Mutating a minibinder against flagellar assembly factor FliW

Target, bacterial FliW: MPKFKTVRFGELEYNLEDIVILPDGLVGMPHLRNWLIMDMGDDNAMKWLQSLDRGDFGFPVTHPNFFLEDYGFELKADSRSRIGNTSKENLAVMIITTVHAGGDKVTGNMLAPLVIDAGTRRGLQLTLEGDFSLRQEINYFKFGLAVNGVEVENGANPDFASSTSVGRAEEGLPGRAGAEKAACEPASV

Starting binder: MLKKLFRLLFKIRTVKIPLEKYEKKREKLKKKYPKEFEEAEEILKKDKYTKEDRKKVAKAAGLVDPLWAAVYFLLLLENEEDEE

Structure prediction before any mutation:
């Protein structure tokens, strides 16, 4: 069983299957390609993205709906191919999160989301075009809206993207474009 | 319900953080800052939380580690009293 020494958590034991590969690393850190996604065991919304290339390096990450109710973007076909994403149900979107001193302010980088396929465990950090904040303050309105609008009660169908109605509806990261095609049905099924 | 929603939002397998270090640190800090931790523990018994409750709990958790501060901040934010 592989072991890796980290500053924050001490020595970790992990399985090779747990590794998440970011083939381009993070923006500004292209050589850090091997990562773990860690949590405290209670399936809370805040996770830790730990580098396996630098034991002193990692970030809190969380779901974009903690920052914006209507967050979406197009995942280009090239990016989907690079991470082996063939189904939107396998796509996890995470926001690198900063917890400010004192713990009373939390911001997220909405301009550069982390997109990972849960099956292939390959991901990319994107740089979006548009009016997104690097330091979006956390502002929880309604997980219910995100569940009703972009995913069913279980949250299995995230619907995060689209600047156009056509591309979004088919690719698994739809924004509001799916509303005009999907008839905006409010059924709880 | 809330824990079910969080689990579904992150459908990717994770590795458990070894919590022993945090538990030891928390116990030492409770002795040093007993009022802050006692106040936070009392707040956590409530069903709904004010913005001030959230700040107090997150501040106490942040003495242990910023990651814990974020976890409790999100938890209490989801159970915040409606302002409307």
């Amino acid at each position: 069983m592989p072991k890796f020494k980290t500053v924050r958590f001490g020595e970790l034991e992990y399985n090779l299957e747990d590794i998440v590969i970011l083939p381009d690393g993070l923006v500004g850190m292209p050589h850090l390609r091997n990562w773990l996604i860690m949590d405290m065991g209670d399936d809370n919304a805040m996770k830790w993205l730990q580098s396996l290339d630098r034991g002193d390096f990692g970030f809190p990450v969380t779901h974009p709906n903690f920052f914006l109710e209507d967050y979406g973007f197009e995942l280009k076909a090239d990016s989907r191919s690079r991470i082996g994403n063939t189904s939107k149900e396998n796509l996890a979107v995470m926001i690198i999160t900063t917890v400010h001193a004192g713990g009373d302010k939390v911001t997220g980088n909405m301009l550069a989301p982390l997109v990972i396929d849960a099956g292939t465990r390959r991901g990319l950090q994107l740089t979006l075009e548009g009016d997104f904040s690097l330091r979006q303050e956390i502002n929880y309105f309604k997980f219910g809206l995100a569940v009703n609008g972009v995913e069913v009660e279980n949250g299995a169908n995230p619907d995060f993207a689209s600047s156009t109605s056509v591309g979004r509806a088919e690719e698994g990261l739809p924004g509001r474009a799916g509303a005009e095609k999907a008839a905006c049905e409010p059924a709880s099924v | 319900m809330l824990k079910k929603l969080f689990r579904l939002l992150f459908k990717i397998r994770t590795v458990k953080i070894p919590l022993e270090k945090y538990e030891k640190k928390r116990e030492k800090l409770k002795k040093k800052y007993p009022k802050e931790f006692e106040e936070a523990e009392e707040i956590l018994k409530k069903d709904k939380y004010t913005k001030e409750d959230r700040k107090k709990v997150a501040k106490a958790a942040g003495l242990v580690d910023p990651l814990w501060a974020a976890v409790y901040f999100l938890l209490l934010l989801e159970n915040e009293e409606d302002e409307e």

All structures, and every verdict on whether a mutation helped, hurt or made no difference, were computed rather than measured.

1. The first candidate gave the binder serine in place of Leu8, glycine in place of Ala58, glutamine in place of Ala70 and isoleucine in place of Leu74. It came out behind in the prediction, with no reliable pose. Ala70 and Leu74 had both rested on target Met46, so a longer polar side chain and a branched one may have fitted that greasy patch poorly.

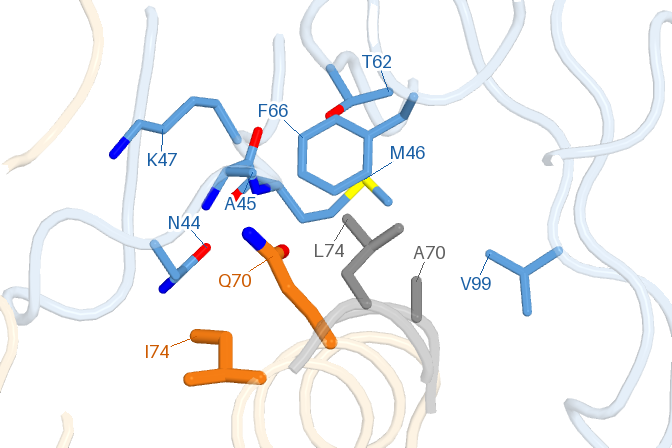
Isoleucine in place of Leu74 and glutamine in place of Ala70, overlaid on the parent pose, with old side chains gray, new ones orange and target residues, including Met46 and Phe66, blue. These views use one predicted model apiece and draw its polar contacts as dashes; some don't hold up in repeat predictions, and the text doesn't count them.

2. With glycine in place of Arg7 and lysine in place of Ala58, the modelled interface deteriorated. Arg7 had lain against target Asp43, and Ala58 against target Gly103. No dependable pose emerged, but glycine tends to loosen helices, and lysine may have crowded the target loop.

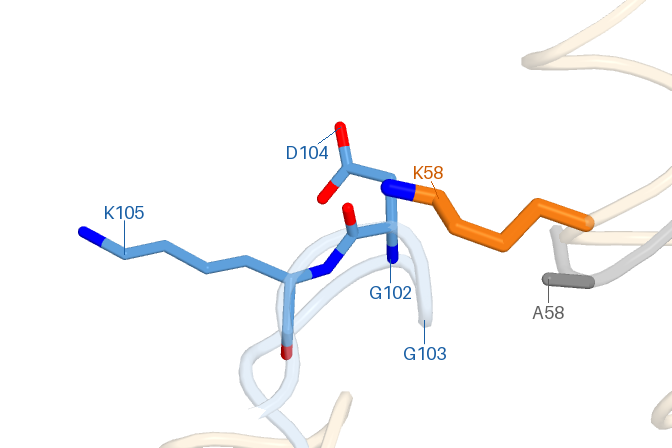
Lysine in place of Ala58, overlaid near target Gly103 and Asp104.

3. This candidate carried tyrosine in place of Lys11, aspartate in place of Tyr22, leucine in place of Ala69 and isoleucine in place of Glu78. It fell far behind in the prediction and could not be placed reliably. Tyr22 had met target Phe9, an unlikely partner for aspartate, and Glu78 had met target Tyr140, though any of the four mutations could have been responsible.

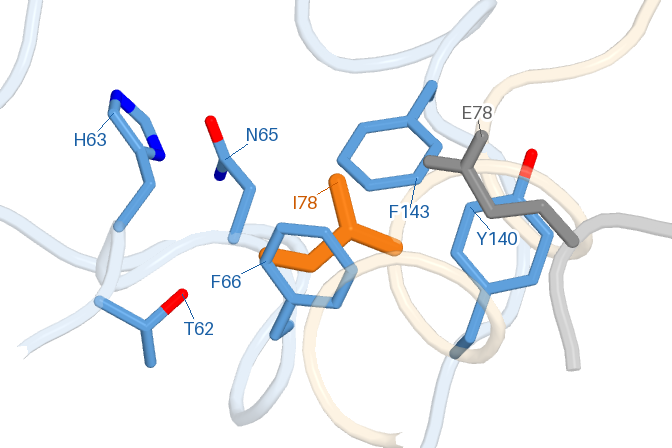
Isoleucine in place of Glu78, overlaid near target Phe66 and Tyr140.

4. Tyrosine in place of Phe10 and asparagine in place of Leu74 made the modelled interface deteriorate, leaving the pose uncertain. Phe10 had nestled among target residues including Ala45, His63 and Met94, while Leu74 had covered target Met46, Phe66 and Ile138. Both mutations probably put polar groups where shedding water is costly.

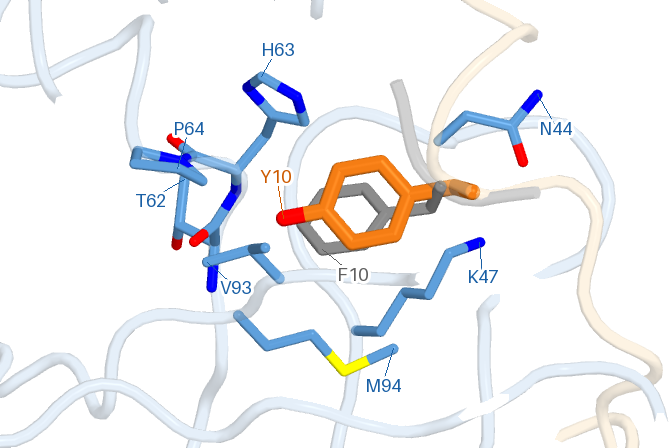
Tyrosine in place of Phe10, with target Lys47, His63 and Met94.

5. Next came arginine in place of Thr14 and phenylalanine in place of Asp65, and the modelled interface deteriorated sharply. Thr14 had hydrogen-bonded to target Asp39, and Asp65 had formed a salt bridge with target Arg8, which phenylalanine cannot do. Without a trustworthy pose, the two effects could not be separated.

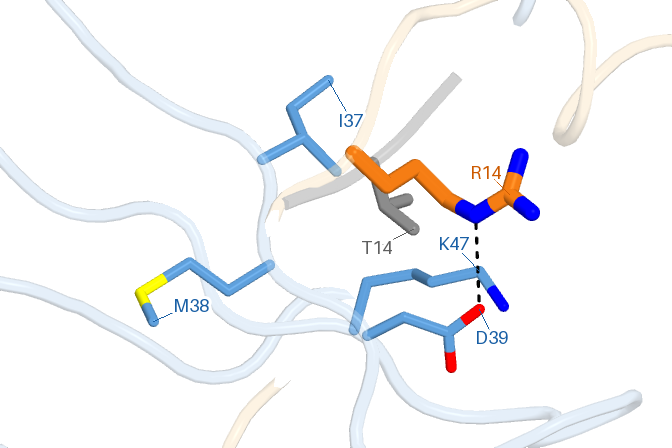
Arginine in place of Thr14, with target Ile37 and Asp39.

6. Alanine in place of Tyr22, with tyrosine in place of Phe73, came out behind in the prediction. The pose was unresolved. Alanine probably could not reach target Phe9, and the added hydroxyl at position 73 may have suited the target's nonpolar Val106 and Ile138 poorly.

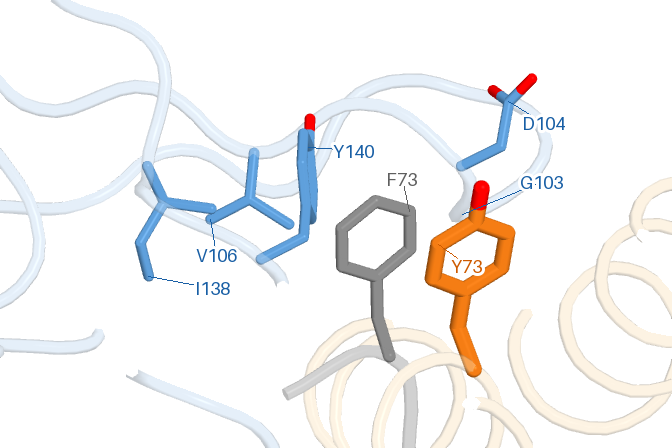
Tyrosine in place of Phe73, with target Asp104, Val106 and Ile138.

7. A candidate with tryptophan in place of Phe6 and tyrosine in place of Ile12 finished far behind in the prediction, without a convincing pose. Phe6 had sat on target Ala45 and Phe66, and Ile12 on target Ile37, Ile116 and Ala118. The larger rings may have overfilled either site.

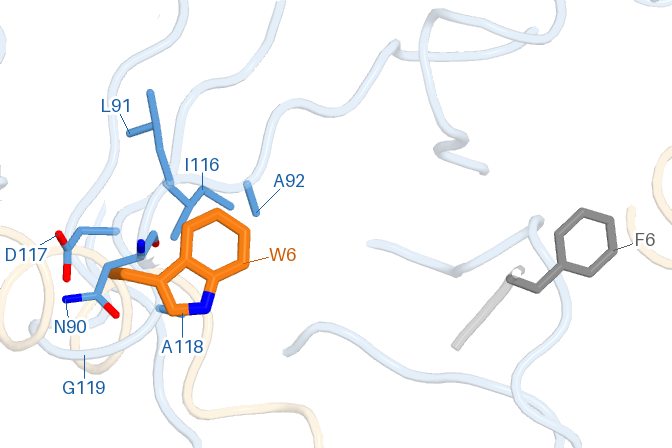
Tryptophan in place of Phe6, overlaid on the parent pose, with target Ala92, Ile116 and Ala118.

8. Proline in place of both Lys11 and Lys21, methionine in place of Leu29 and valine in place of Lys30 came out about level, so the starting binder remained the parent sequence. Pro11 settled against target Ala92 and Ala118, while Pro21 traded hydrogen bonds to the target backbone for contact with Phe9. Positions 29 and 30 stayed off the interface. The pose shifted and binder Thr14 lost its hydrogen bond, so gains and losses perhaps cancelled.

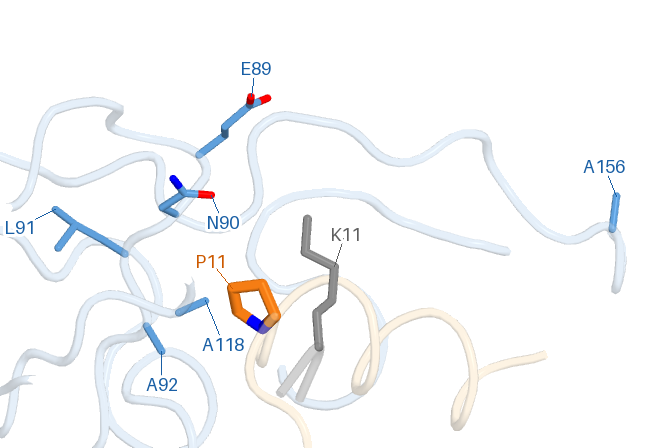
Proline in place of Lys11, with target Glu89, Ala92 and Ala118.

9. With arginine in place of Lys3 and tyrosine in place of Leu67, the modelled interface improved, and this became the parent sequence. Lys3 had grazed target Asp43, whereas Arg3 made no lasting contact. Tyr67, in the fifth helix, kept leucine's contact with target Trp48 but not Met40, and a shift brought binder Pro66 against target Cys184. These contacts did not readily explain the gain.

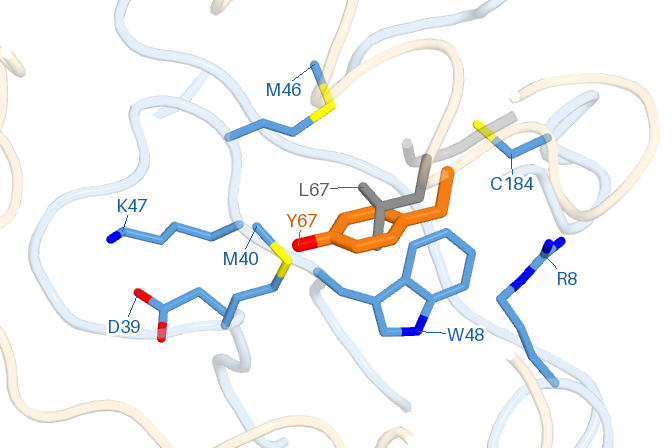
Tyrosine in place of Leu67, with target Met40, Met46 and Trp48.

10. Valine in place of Ala58 and tyrosine in place of Leu75 came out ahead in the prediction, and both were carried forward. Val58, in the fourth helix, still lay on target Gly103, and Tyr75 brushed target Asn44 where leucine had made no steady contact. Valine may have covered the exposed glycine backbone more fully, though the pose also moved and neither mutation was tested alone.

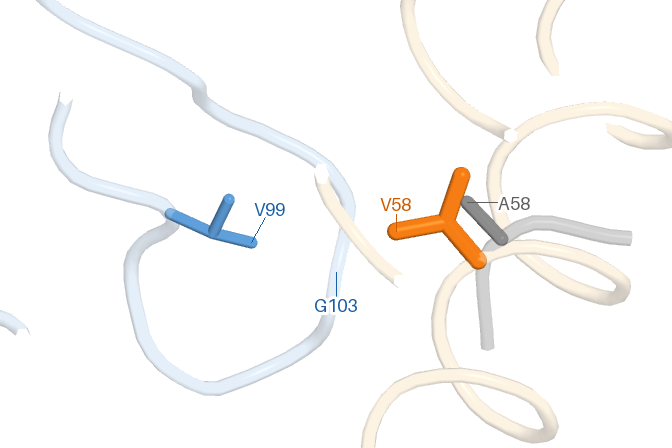
Valine in place of Ala58, with target Val99 and Gly103.

11. This candidate combined phenylalanine in place of both Leu19 and Tyr67, arginine in place of Lys21 and glutamate in place of Leu74. The modelled interface deteriorated. Positions 19 and 21 kept their partners, but Phe67 lacked the hydrogen bond that Tyr67 by then made to the backbone of target Met46. Glu74 bonded to that backbone instead, while giving up leucine's packing on target Met46 and Phe66. A charge in that oily patch was plausibly a poor trade.

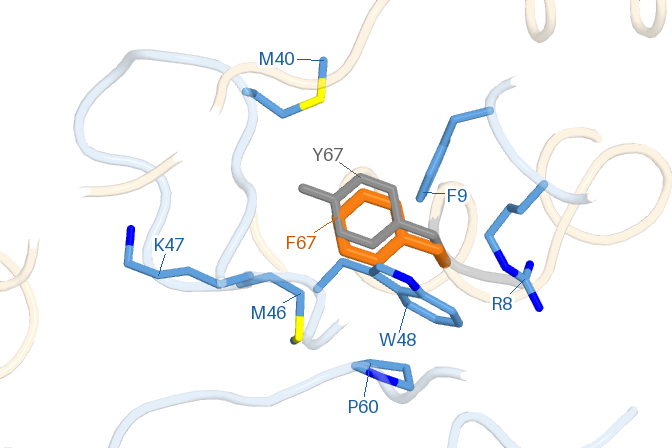
Phenylalanine in place of Tyr67, with target Phe9, Met46 and Trp48.

12. Isoleucine in place of Asp65 and phenylalanine in place of Leu77 put the candidate far behind in the prediction, with no credible pose. Isoleucine could not preserve the salt bridge to target Arg8, and the new ring had to fit where Leu77 had met target Ile138 and Tyr140.

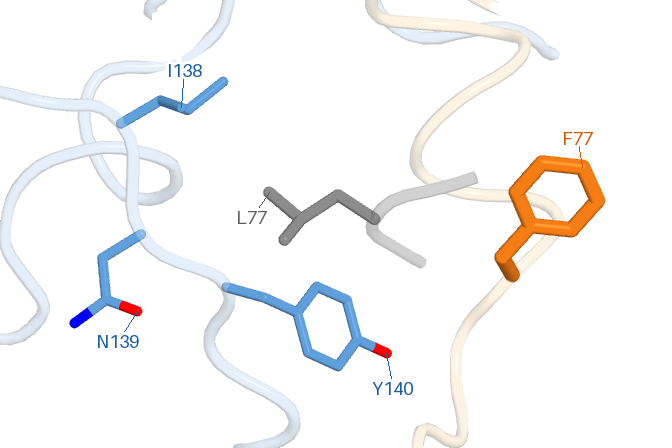
Phenylalanine in place of Leu77, overlaid near target Ile138 and Tyr140.

13. Phenylalanine in place of Leu77 returned, now with proline in place of Lys21. The modelled interface held roughly steady, and neither mutation was kept. Phe77 stayed on target Ile138 and exchanged Tyr140 for Asn139, while Pro21 retained target Phe9 but lost the hydrogen bond to Val7. Since the ring was tolerated here, losing Asp65 was the likelier problem in the previous candidate.

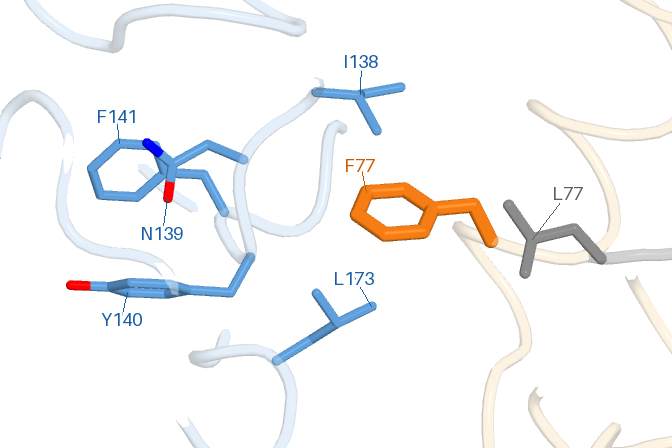
Phenylalanine in place of Leu77, with target Ile138, Asn139 and Tyr140.

14. Leucine in place of each of Ile12, Ala61 and Gly62, plus alanine in place of Val71, came out ahead in the prediction and became the parent sequence. Leu12 left target Ile37 but added Ala92 and Met94, and Leu62 newly reached target Val99, while Leu61 found no partner. Ala71 stayed on target Met46, and its backbone hydrogen-bonded to target Asn44. The shifted pose also eased a like-charge approach between binder Arg13 and target Arg121. Broader nonpolar packing and less repulsion may both have helped.

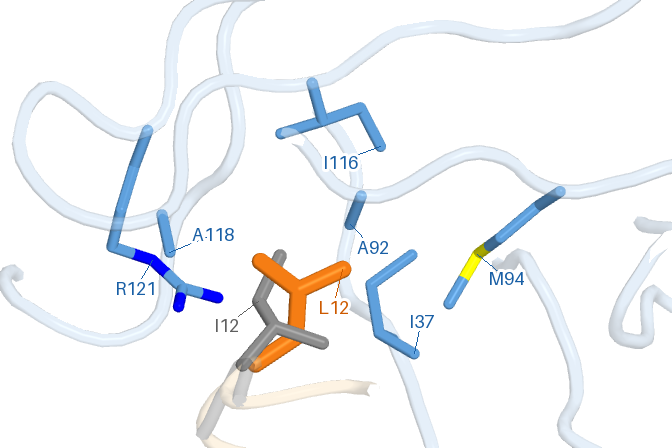
Leucine in place of Ile12, with target Ala92, Met94 and Ile116.

15. With leucine in place of Val15 and alanine in place of Asp65, the modelled interface deteriorated badly and no pose was dependable. Val15 had paired its backbone with target Ile37 and Asp39, an extended arrangement that valine generally favors more than leucine does. Alanine also removed the charge that had paired with target Arg8.

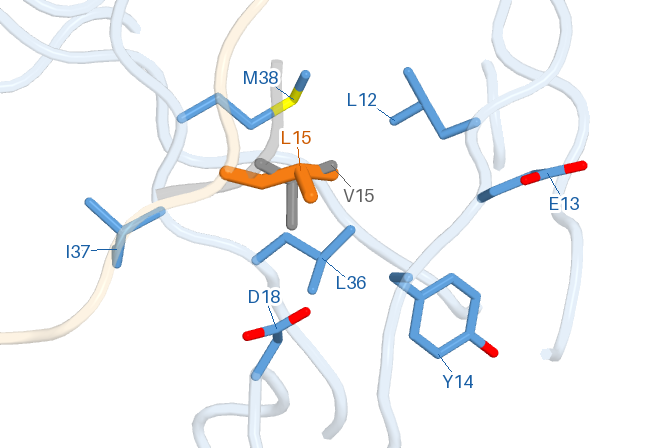
Leucine in place of Val15, with target Tyr14, Leu36 and Met38.

The best design overall was candidate 14, far ahead of the starting binder in the prediction: MLRKLFRLLFKLRTVKIPLEKYEKKREKLKKKYPKEFEEAEEILKKDKYTKEDRKKVVKALLLVDPYWAAAYFLYLLENEEDEE

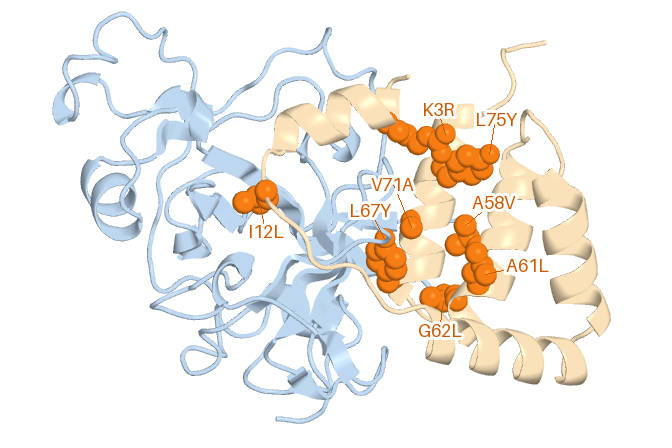
The final complex, with the target pale blue, the binder pale orange and side chains that differ from the start as orange spheres.

The predictions favored a binder that laid an extended loop along the target's Ile37 to Asp39 segment, using the backbones of Val15 and Ile17, and that covered the nearby nonpolar surfaces. On the binder, that meant phenylalanines at 6, 10 and 73 and leucines at 12 and 74. Aspartate at 65 paired with target Arg8, and every candidate lacking it fell far behind, although each carried a second mutation. Tyrosine at 67 offered both a ring for target Trp48 and a hydrogen bond to the Met46 backbone. It accompanied predicted gains, as did valine at 58, leucine at 62 and alanine at 71, but none was isolated.

The predictions disfavored candidates with polar residues at binder position 74, bulkier aromatics at 6, 10, 12 or 73, or new glycines in helices. Proline at 21 and phenylalanine at 77 appeared to be tolerated.